The target is a bacterial MIP18 family-like domain-containing protein.

Target sequence: MRTELNEVEKRVVEELKKVKDPETGSDIVSLGLVYGMTIEGSYAEIWVSFARRLNVCPFCKAIGWTMIDKITRDIVARLEAMGFRRIKVVESINPSIAYYGGEEEG

Starting nanobody, numbered sequentially along the chain: QVQLVESGGGLVQAGGSLRLSCAASGFTISKTNPYWYRQAPGKEREWVAAIFWFPDRAEYADSVKGRFTISRDNAKNTVYLQMNSLKPEDTAVYYCYVLRGRHYWGQGTQVTVSA

Folding the sequences together gives this model.
Amino acid sequence: MRTELNEVEKRVVEELKKVKDPETGSDIVSLGLVYGMTIEGSYAEIWVSFARRLNVCPFCKAIGWTMIDKITRDIVARLEAMGFRRIKVVESINPSIAYYGGEEEG
Amino acid sequence: QVQLVESGGGLVQAGGSLRLSCAASGFTISKTNPYWYRQAPGKEREWVAAIFWFPDRAEYADSVKGRFTISRDNAKNTVYLQMNSLKPEDTAVYYCYVLRGRHYWGQGTQVTVSA
């Protein structure tokens, strides 16, 4: 069963659909890379599954980190343009891995 | 205050089944990505299963795939782990985990599978 998106979440998805994977040319939403989001006021947390790309082959591993950085920076730039002031991009399979936004202390 | 409370653990014979529950309070589990982890004595905590909301899908560690099923009931604000065909190597403390701005862990529930 699919959970309904609110207005802000819909706008975030529209922006994420503009983020292209450099290798395929397809956007990260269509590729099924986005696994969730947490939106609270000016805070945005985007969940992505990049880990599978790093385990395909040795060559793909080396290029994969460069691609992850490019995609992550594009996500962050677009969310900043929407007015978000705190942004996290985390790995869906292992959420202790933050591609952006760093660790937070408890 | 955000809180996660696991329950449903216990002693079971190999081949048996258990269902773990993780009741959440202080937030709504809809639009979150809950995880189950486990830690056996003398070992590092390891990921077991996760359930995602966008889109709805579940992911499993290879060691439990086909035997364990993660699910959620948004009306009860609860996450479940159905564990079938249990093996002695599944013996561990099982933890519920959610990242929602901060990392939240439950206190764990013991599962013991006797040979």
């Amino acid at each position: 069963m699919r959970t309904e998106l609110n207005e802000v979440e819909k706008r975030v998805v529209e922006e994420l659909k503009k983020v292209k994977d450099p290798e395929t040319g397809s956007d990260i939403v269509s590729l099924g890379l986005v696994y969730g989001m947490t939106i609270e006021g000016s805070y945005a947390e985007i969940w992505v599954s990049f880990a599978r790309r790093l385990n395909v082959c040795p060559f793909c591993k080396a290029i994969g980190w460069t691609m992850i950085d490019k995609i992550t920076r594009d996500i962050v730039a677009r969310l900043e343009a929407m007015g978000f002031r705190r942004i996290k991009v985390v790995e869906s399979i292992n959420p202790s891995i933050a591609y952006y936004g760093g660790e937070e202390e408890g | 205050q955000v809180q996660l409370v696991e329950s449903g653990g216990g002693l079971v014979q190999a081949g048996g089944s258990l269902r773990l529950s993780c009741a959440a309070s202080g937030f709504t589990i809809s639009k979150t990505n809950p995880y189950w982890y486990r830690q056996a004595p003398g070992k590092e905590r390891e990921w077991v299963a996760a359930i995602f909301w966008f889109p709805d899908r579940a992911e499993y560690a290879d060691s439990v795939k086909g035997r364990f099923t993660i699910s959620r009931d948004n009306a009860k604000n609860t996450v479940y782990l159905q564990m079938n065909s249990l093996k002695p190597e599944d013996t561990a403390v099982y933890y519920c985990y959610v990242l929602r701005g901060r990392h939240y862990w439950g206190q764990g529930t013991q599962v013991t599978v006797s040979a």

All structures and outcomes described here are computational predictions, judged at the binding interface, and none is a measurement.

With the starting nanobody as the template, the first variant combines F52V and E59Q in CDR2. Phe52 rests against the target's Tyr35 and Ser92, and Glu59 against its Ile93. The predicted effect is strongly negative. The calculation finds no reliable placement for the nanobody, so there are no new contacts to read and the loss cannot be pinned on either mutation.

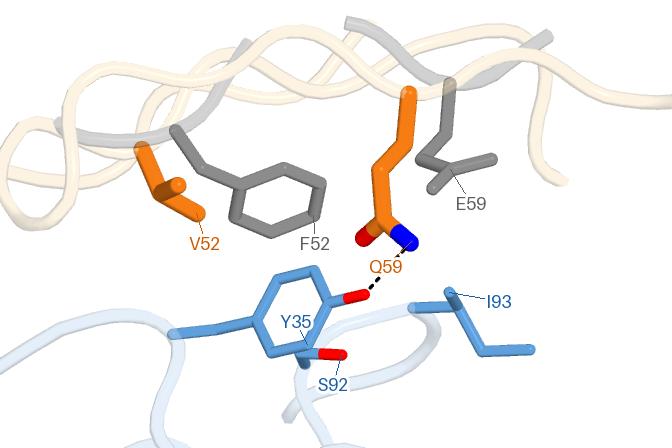
F52V and E59Q beside target Tyr35, Ser92 and Ile93, with old side chains in gray, new ones in orange and target residues in blue. These views use one predicted model apiece and draw its polar contacts as dashes; the discussion ignores those that don't recur across predictions.

F54V comes paired with E59F. Phe54, also in CDR2, lies among the target's Leu5, Val13, Val34 and Met37 and makes a backbone hydrogen bond with target Tyr35, while Glu59 touches Ile93. This variant ranks far worse. Again no dependable pose emerges. Valine may be too small for that hydrophobic patch, though the mutation at 59 could also contribute.

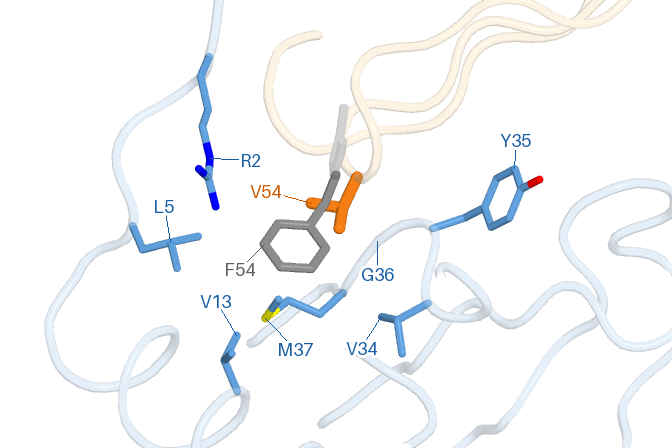
F54V overlaid on the template's pose, near target Leu5, Val13, Val34, Tyr35 and Met37.

W53I changes a CDR2 tryptophan that covers the target's Thr3, Leu5 and Met37, and R102Y changes a CDR3 arginine that only grazes its Glu104. The calculation disfavors the pair. Tyr102 settles against target Glu105, but Ile53 makes only faint contact, and the nanobody's Lys31 and Glu59 lose packing too. Isoleucine probably cannot replace the broad indole ring.

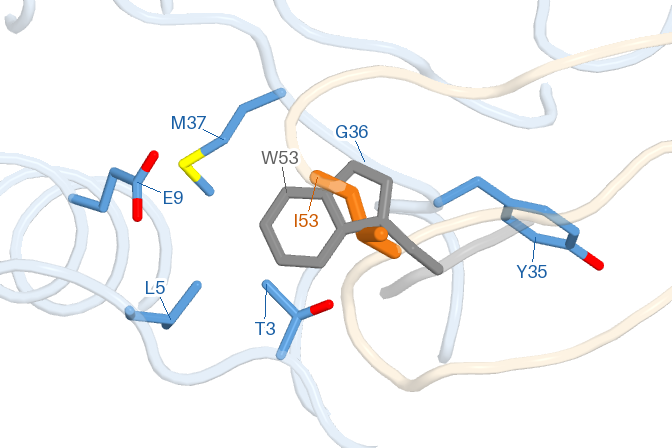
W53I with target Thr3, Leu5, Tyr35 and Met37.

R100K alters a CDR3 arginine that forms a salt bridge with the target's Glu40. The ranking is essentially unchanged, and the template stays. Lysine makes the same bridge, which suggests that either positive side chain serves here.

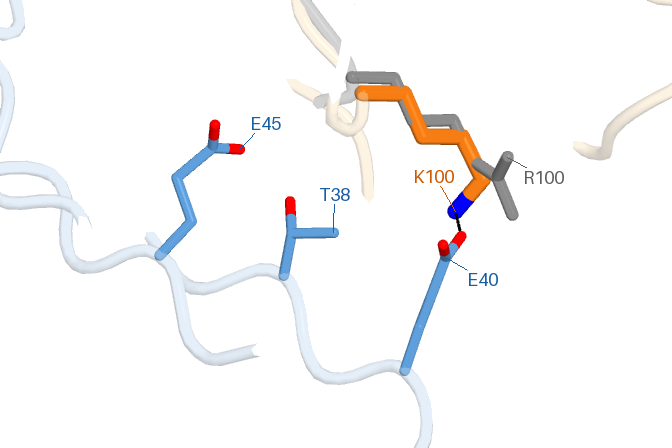
R100K with target Thr38, Glu40 and Glu45.

The next variant joins D56E in CDR2 to L99R in CDR3. Asp56 just brushes the target's Arg2, while Leu99 sits against its Glu45, Trp47, Val90 and Pro95. Together they are expected to enhance affinity, and this becomes the template. Arg99 keeps the packing on Glu45 and Trp47, adds salt bridges to target Glu45 and Glu103, and hydrogen bonds to the backbone of Pro95. These gains seem to outweigh the like charge of nearby target Lys88. Glu56 hardly touches the target, so arginine is the likelier contributor, although the pair does not separate them.

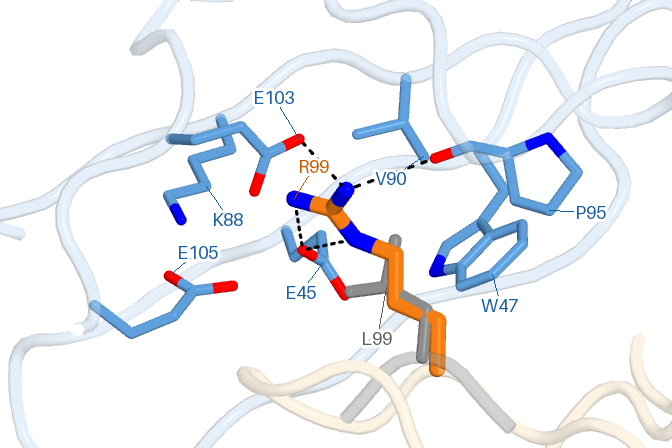
L99R with target Glu45, Trp47, Lys88, Pro95 and Glu103.

Y35N acts on the nanobody's own Tyr35, in CDR1, which packs against the target's Trp47 and Pro95 and hydrogen bonds to the backbone of its Ser92. The predicted effect is negative. Asn35 retains only the Pro95 contact. It is apparently too short to bridge these residues, and new contacts from the nanobody's Tyr37 and Phe52 do not compensate.

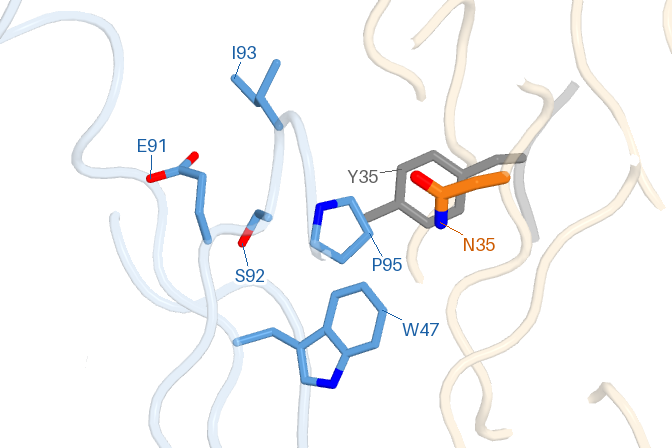
Y35N with target Trp47, Ser92 and Pro95.

K31I and N33G both fall in CDR1. Lys31 lies along the target's Thr3, hydrogen bonds to the backbone of its Glu4 and forms a salt bridge with its Glu9, while Asn33 touches target Trp47. The variant ranks worse. Ile31 packs on Leu5 and Glu9 but can supply neither polar interaction, and Gly33 has no lasting contact. Either loss could matter, as could the weakened contacts of the nanobody's Trp53.

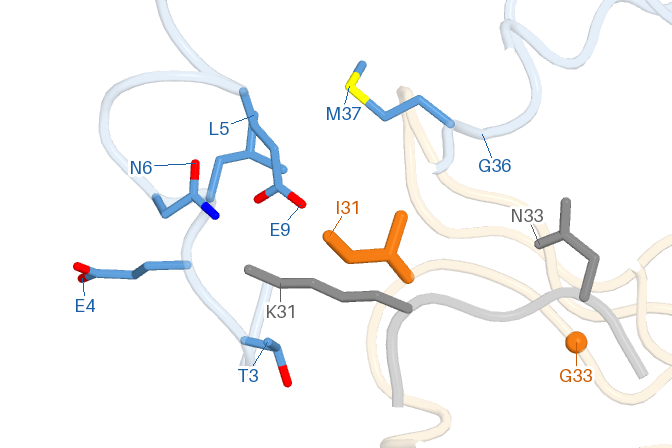
K31I and N33G with target Thr3, Glu4, Leu5 and Glu9.

G101V adds a side chain in CDR3, where glycine only skims the target's Tyr43, Glu45 and Lys88. This mutation is predicted to stabilize the complex and is carried into the template. Val101 packs against target Glu40 and Tyr43, and the neighboring Arg100 now packs against Glu40 too. A compact hydrophobic group appears to cover surface that glycine left unused.

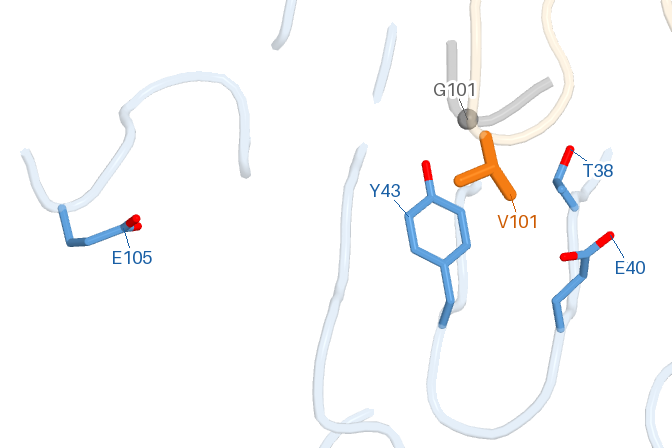
G101V with target Glu40 and Tyr43.

Back in CDR2, P55V is tried with R57K. Pro55 lightly touches the target's Val34, whereas Arg57 hydrogen bonds to its Gly32 backbone and both bonds to and packs against its Tyr35. The calculation favors the variant, and both mutations join the template. Lys57 gives up nearly all of arginine's contacts, but Val55 rests on target Tyr35 and the nanobody's Phe54 now reaches Val29. Better hydrophobic seating of the loop may be worth more than the lost hydrogen bonds.

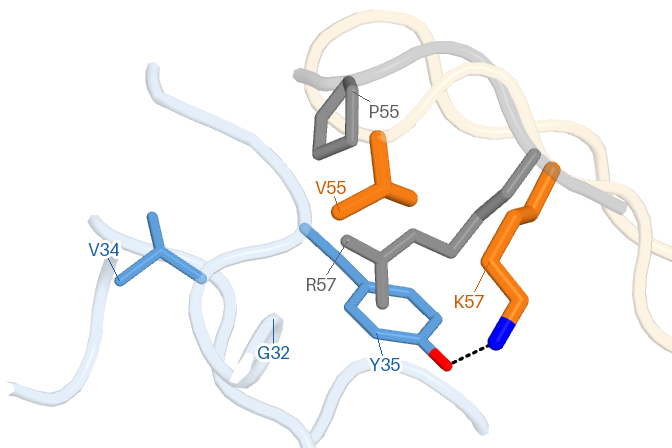
P55V and R57K with target Gly32, Val34 and Tyr35.

V55P and R99L restore two starting residues. Val55 leans on the target's Tyr35, and Arg99 holds its Glu45, Trp47 and the backbone of Pro95. A large reduction in affinity is expected. Leu99 packs in the same area without the salt bridge or hydrogen bond, and Pro55 scarcely touches the target. The nanobody's Phe54 also loses Val29 and its backbone bond to Tyr35, so both loops probably suffer.

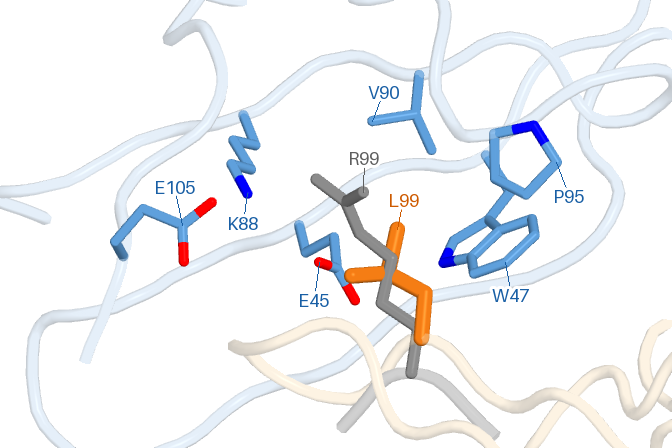
R99L with target Glu45, Trp47, Val90 and Pro95.

R99L appears again, now with K31T. Arg99 and Lys31 form salt bridges with the target's Glu45 and Glu9, respectively. This combination ranks worse than the template. Thr31 only brushes target Arg2 and Met37, and Leu99 offers packing alone. The result fits a preference for positive charge opposite these glutamates, without showing which bridge matters more.

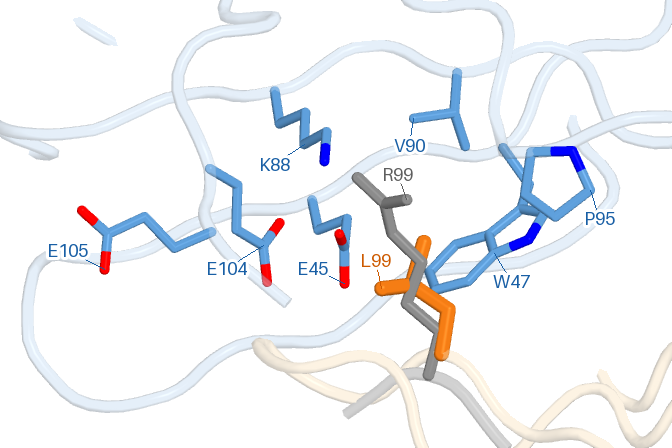
R99L with target Glu45, Trp47, Lys88 and Val90.

F54L is combined with Y97L. Phe54 now contacts the target's Leu5, Val13, Val29, Val34 and Met37, while Tyr97 in CDR3 grazes its Pro95. The pair is predicted to destabilize the complex. Leu54 keeps the backbone hydrogen bond and finds other neighbors, but no longer reaches Leu5, Val13 or Val29, and Leu97 makes no consistent contact. Hydrophobicity alone seems insufficient at 54 without the ring's size and shape.

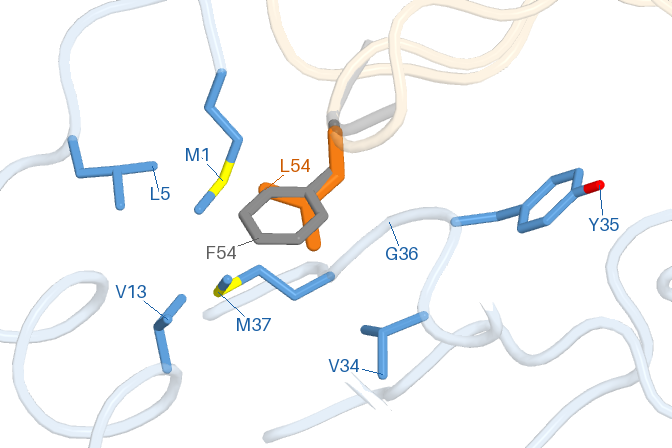
F54L with target Leu5, Val13, Val34, Tyr35 and Met37.

F54A and R99Y change the phenylalanine on that same patch and the arginine paired with the target's Glu45. The calculation strongly disfavors them. Ala54 packs only on target Met1 and Tyr35. Tyr99 lies against Glu45, Trp47 and Pro95 and hydrogen bonds to Lys88, but makes no salt bridge. An unfilled patch and a lost charge pair are both plausible causes.

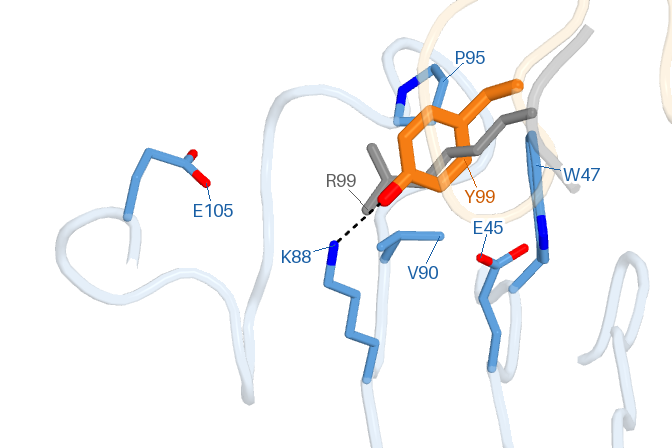
R99Y with target Glu45, Trp47, Lys88 and Pro95.

Y35N is next tested with F52I. The nanobody's Tyr35 hydrogen bonds to the target's Trp47 and Ser92 and touches Pro95, while Phe52 packs on target Tyr35 and Ser92. The predicted effect is sharply negative. Asn35 is left with glancing contacts, Ile52 keeps only the target's Tyr35, and the nanobody's Trp53 and Phe54 lose some packing. Y35N was already unfavorable alone, and removing a second ring likely adds to the cost.

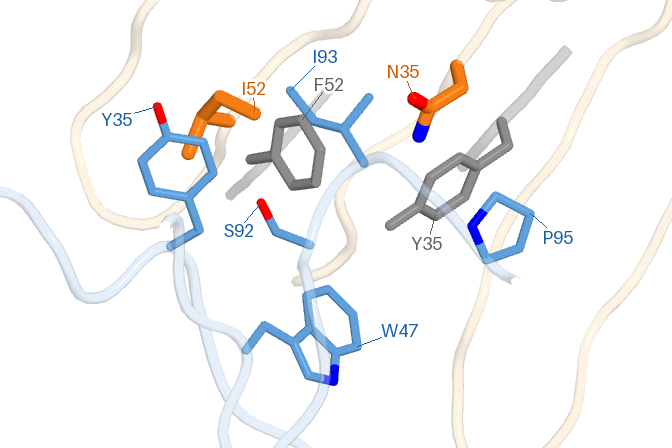
Y35N and F52I with target Tyr35, Trp47, Ser92 and Pro95.

V55H replaces the valine resting on the target's Tyr35. It is expected to reduce affinity. Histidine packs on the same tyrosine and nothing else clearly changes, so the contacts do not explain the result.

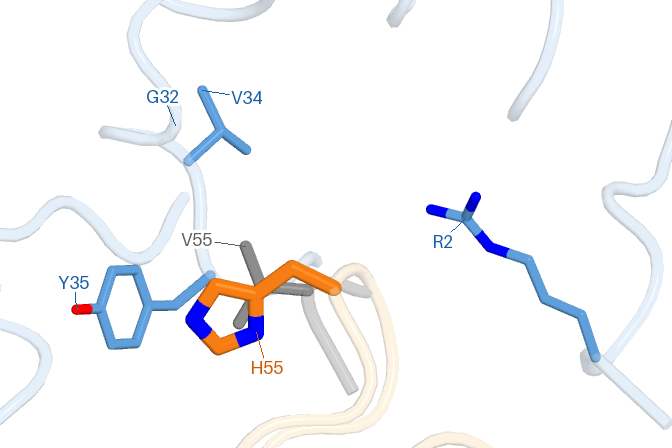
V55H with target Val34 and Tyr35.

F52S changes only the ring that meets the target's Tyr35 and Ser92. The variant ranks much worse. Ser52 still touches Tyr35 and gains a hydrogen bond to its backbone, but Ser92 is lost, and the nanobody's Phe54 loses Val29 and its own backbone bond. This suggests that Phe52 helps position the rest of CDR2.

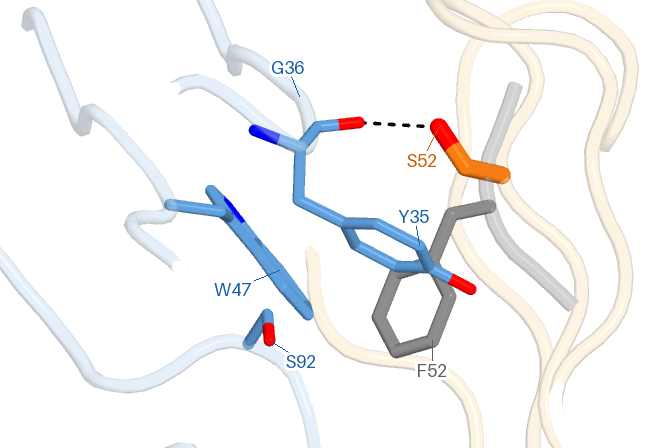
F52S with target Tyr35 and Ser92.

F52M comes with H103Y in CDR3. Phe52 contacts the target's Tyr35 and Ser92, and His103 only skims its Glu105. The pair is predicted to destabilize the complex substantially. Met52 keeps both contacts and Tyr103 stays peripheral, yet the nanobody's Phe54 again loses Val29 and Arg99 loses its bond to Pro95. A flexible chain may support the loop less well than a rigid ring, though H103Y could share the cost.

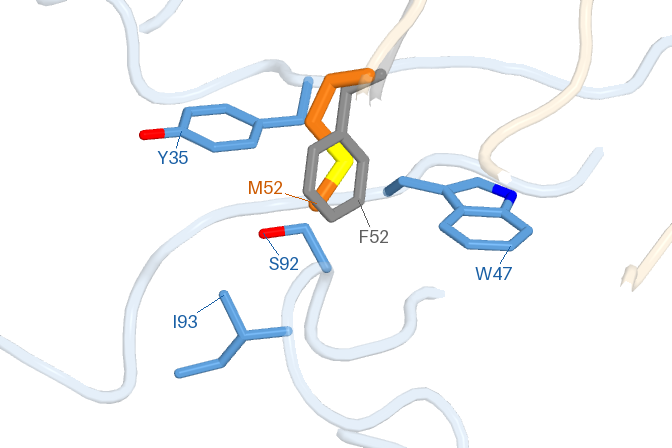
F52M with target Tyr35, Trp47, Ser92 and Ile93.

The best design overall is the template carrying P55V, D56E, R57K, L99R and G101V. It ranks far better than the starting nanobody, and its interface is predicted with confidence.

Final sequence: QVQLVESGGGLVQAGGSLRLSCAASGFTISKTNPYWYRQAPGKEREWVAAIFWFVEKAEYADSVKGRFTISRDNAKNTVYLQMNSLKPEDTAVYYCYVRRVRHYWGQGTQVTVSA

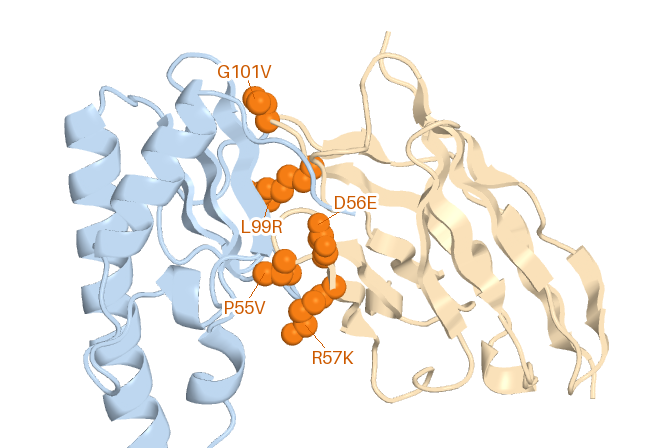
The final complex, with the target in pale blue, the nanobody in pale orange and side chains that differ from the start as orange spheres.

Against this target, the predictions favor a binder with an aromatic core. Phe52 rests on the target's Tyr35 and Ser92, Trp53 covers its Thr3, Leu5 and Met37, and Phe54 fills the patch running from Leu5 to Val13, Val29 and Val34. The binder's Tyr35 adds a ring and hydrogen bonds at target Trp47, Ser92 and Pro95.

Around this core, the calculation prefers long, positive side chains facing the target's glutamates: Lys31 for Glu9, Arg99 for Glu45, and arginine or lysine at 100 for Glu40. Compact valines suit binder position 55, against target Tyr35, and position 101, against Glu40 and Tyr43.

The changes to avoid are replacing the core rings with smaller or more flexible side chains, removing the charge at 31 or 99, and putting histidine or proline at 55. This evidence is firmest for binder positions 35, 52, 100 and 101 and for histidine at 55, where single mutations isolate the predicted effect. Elsewhere it rests on mutations made in pairs.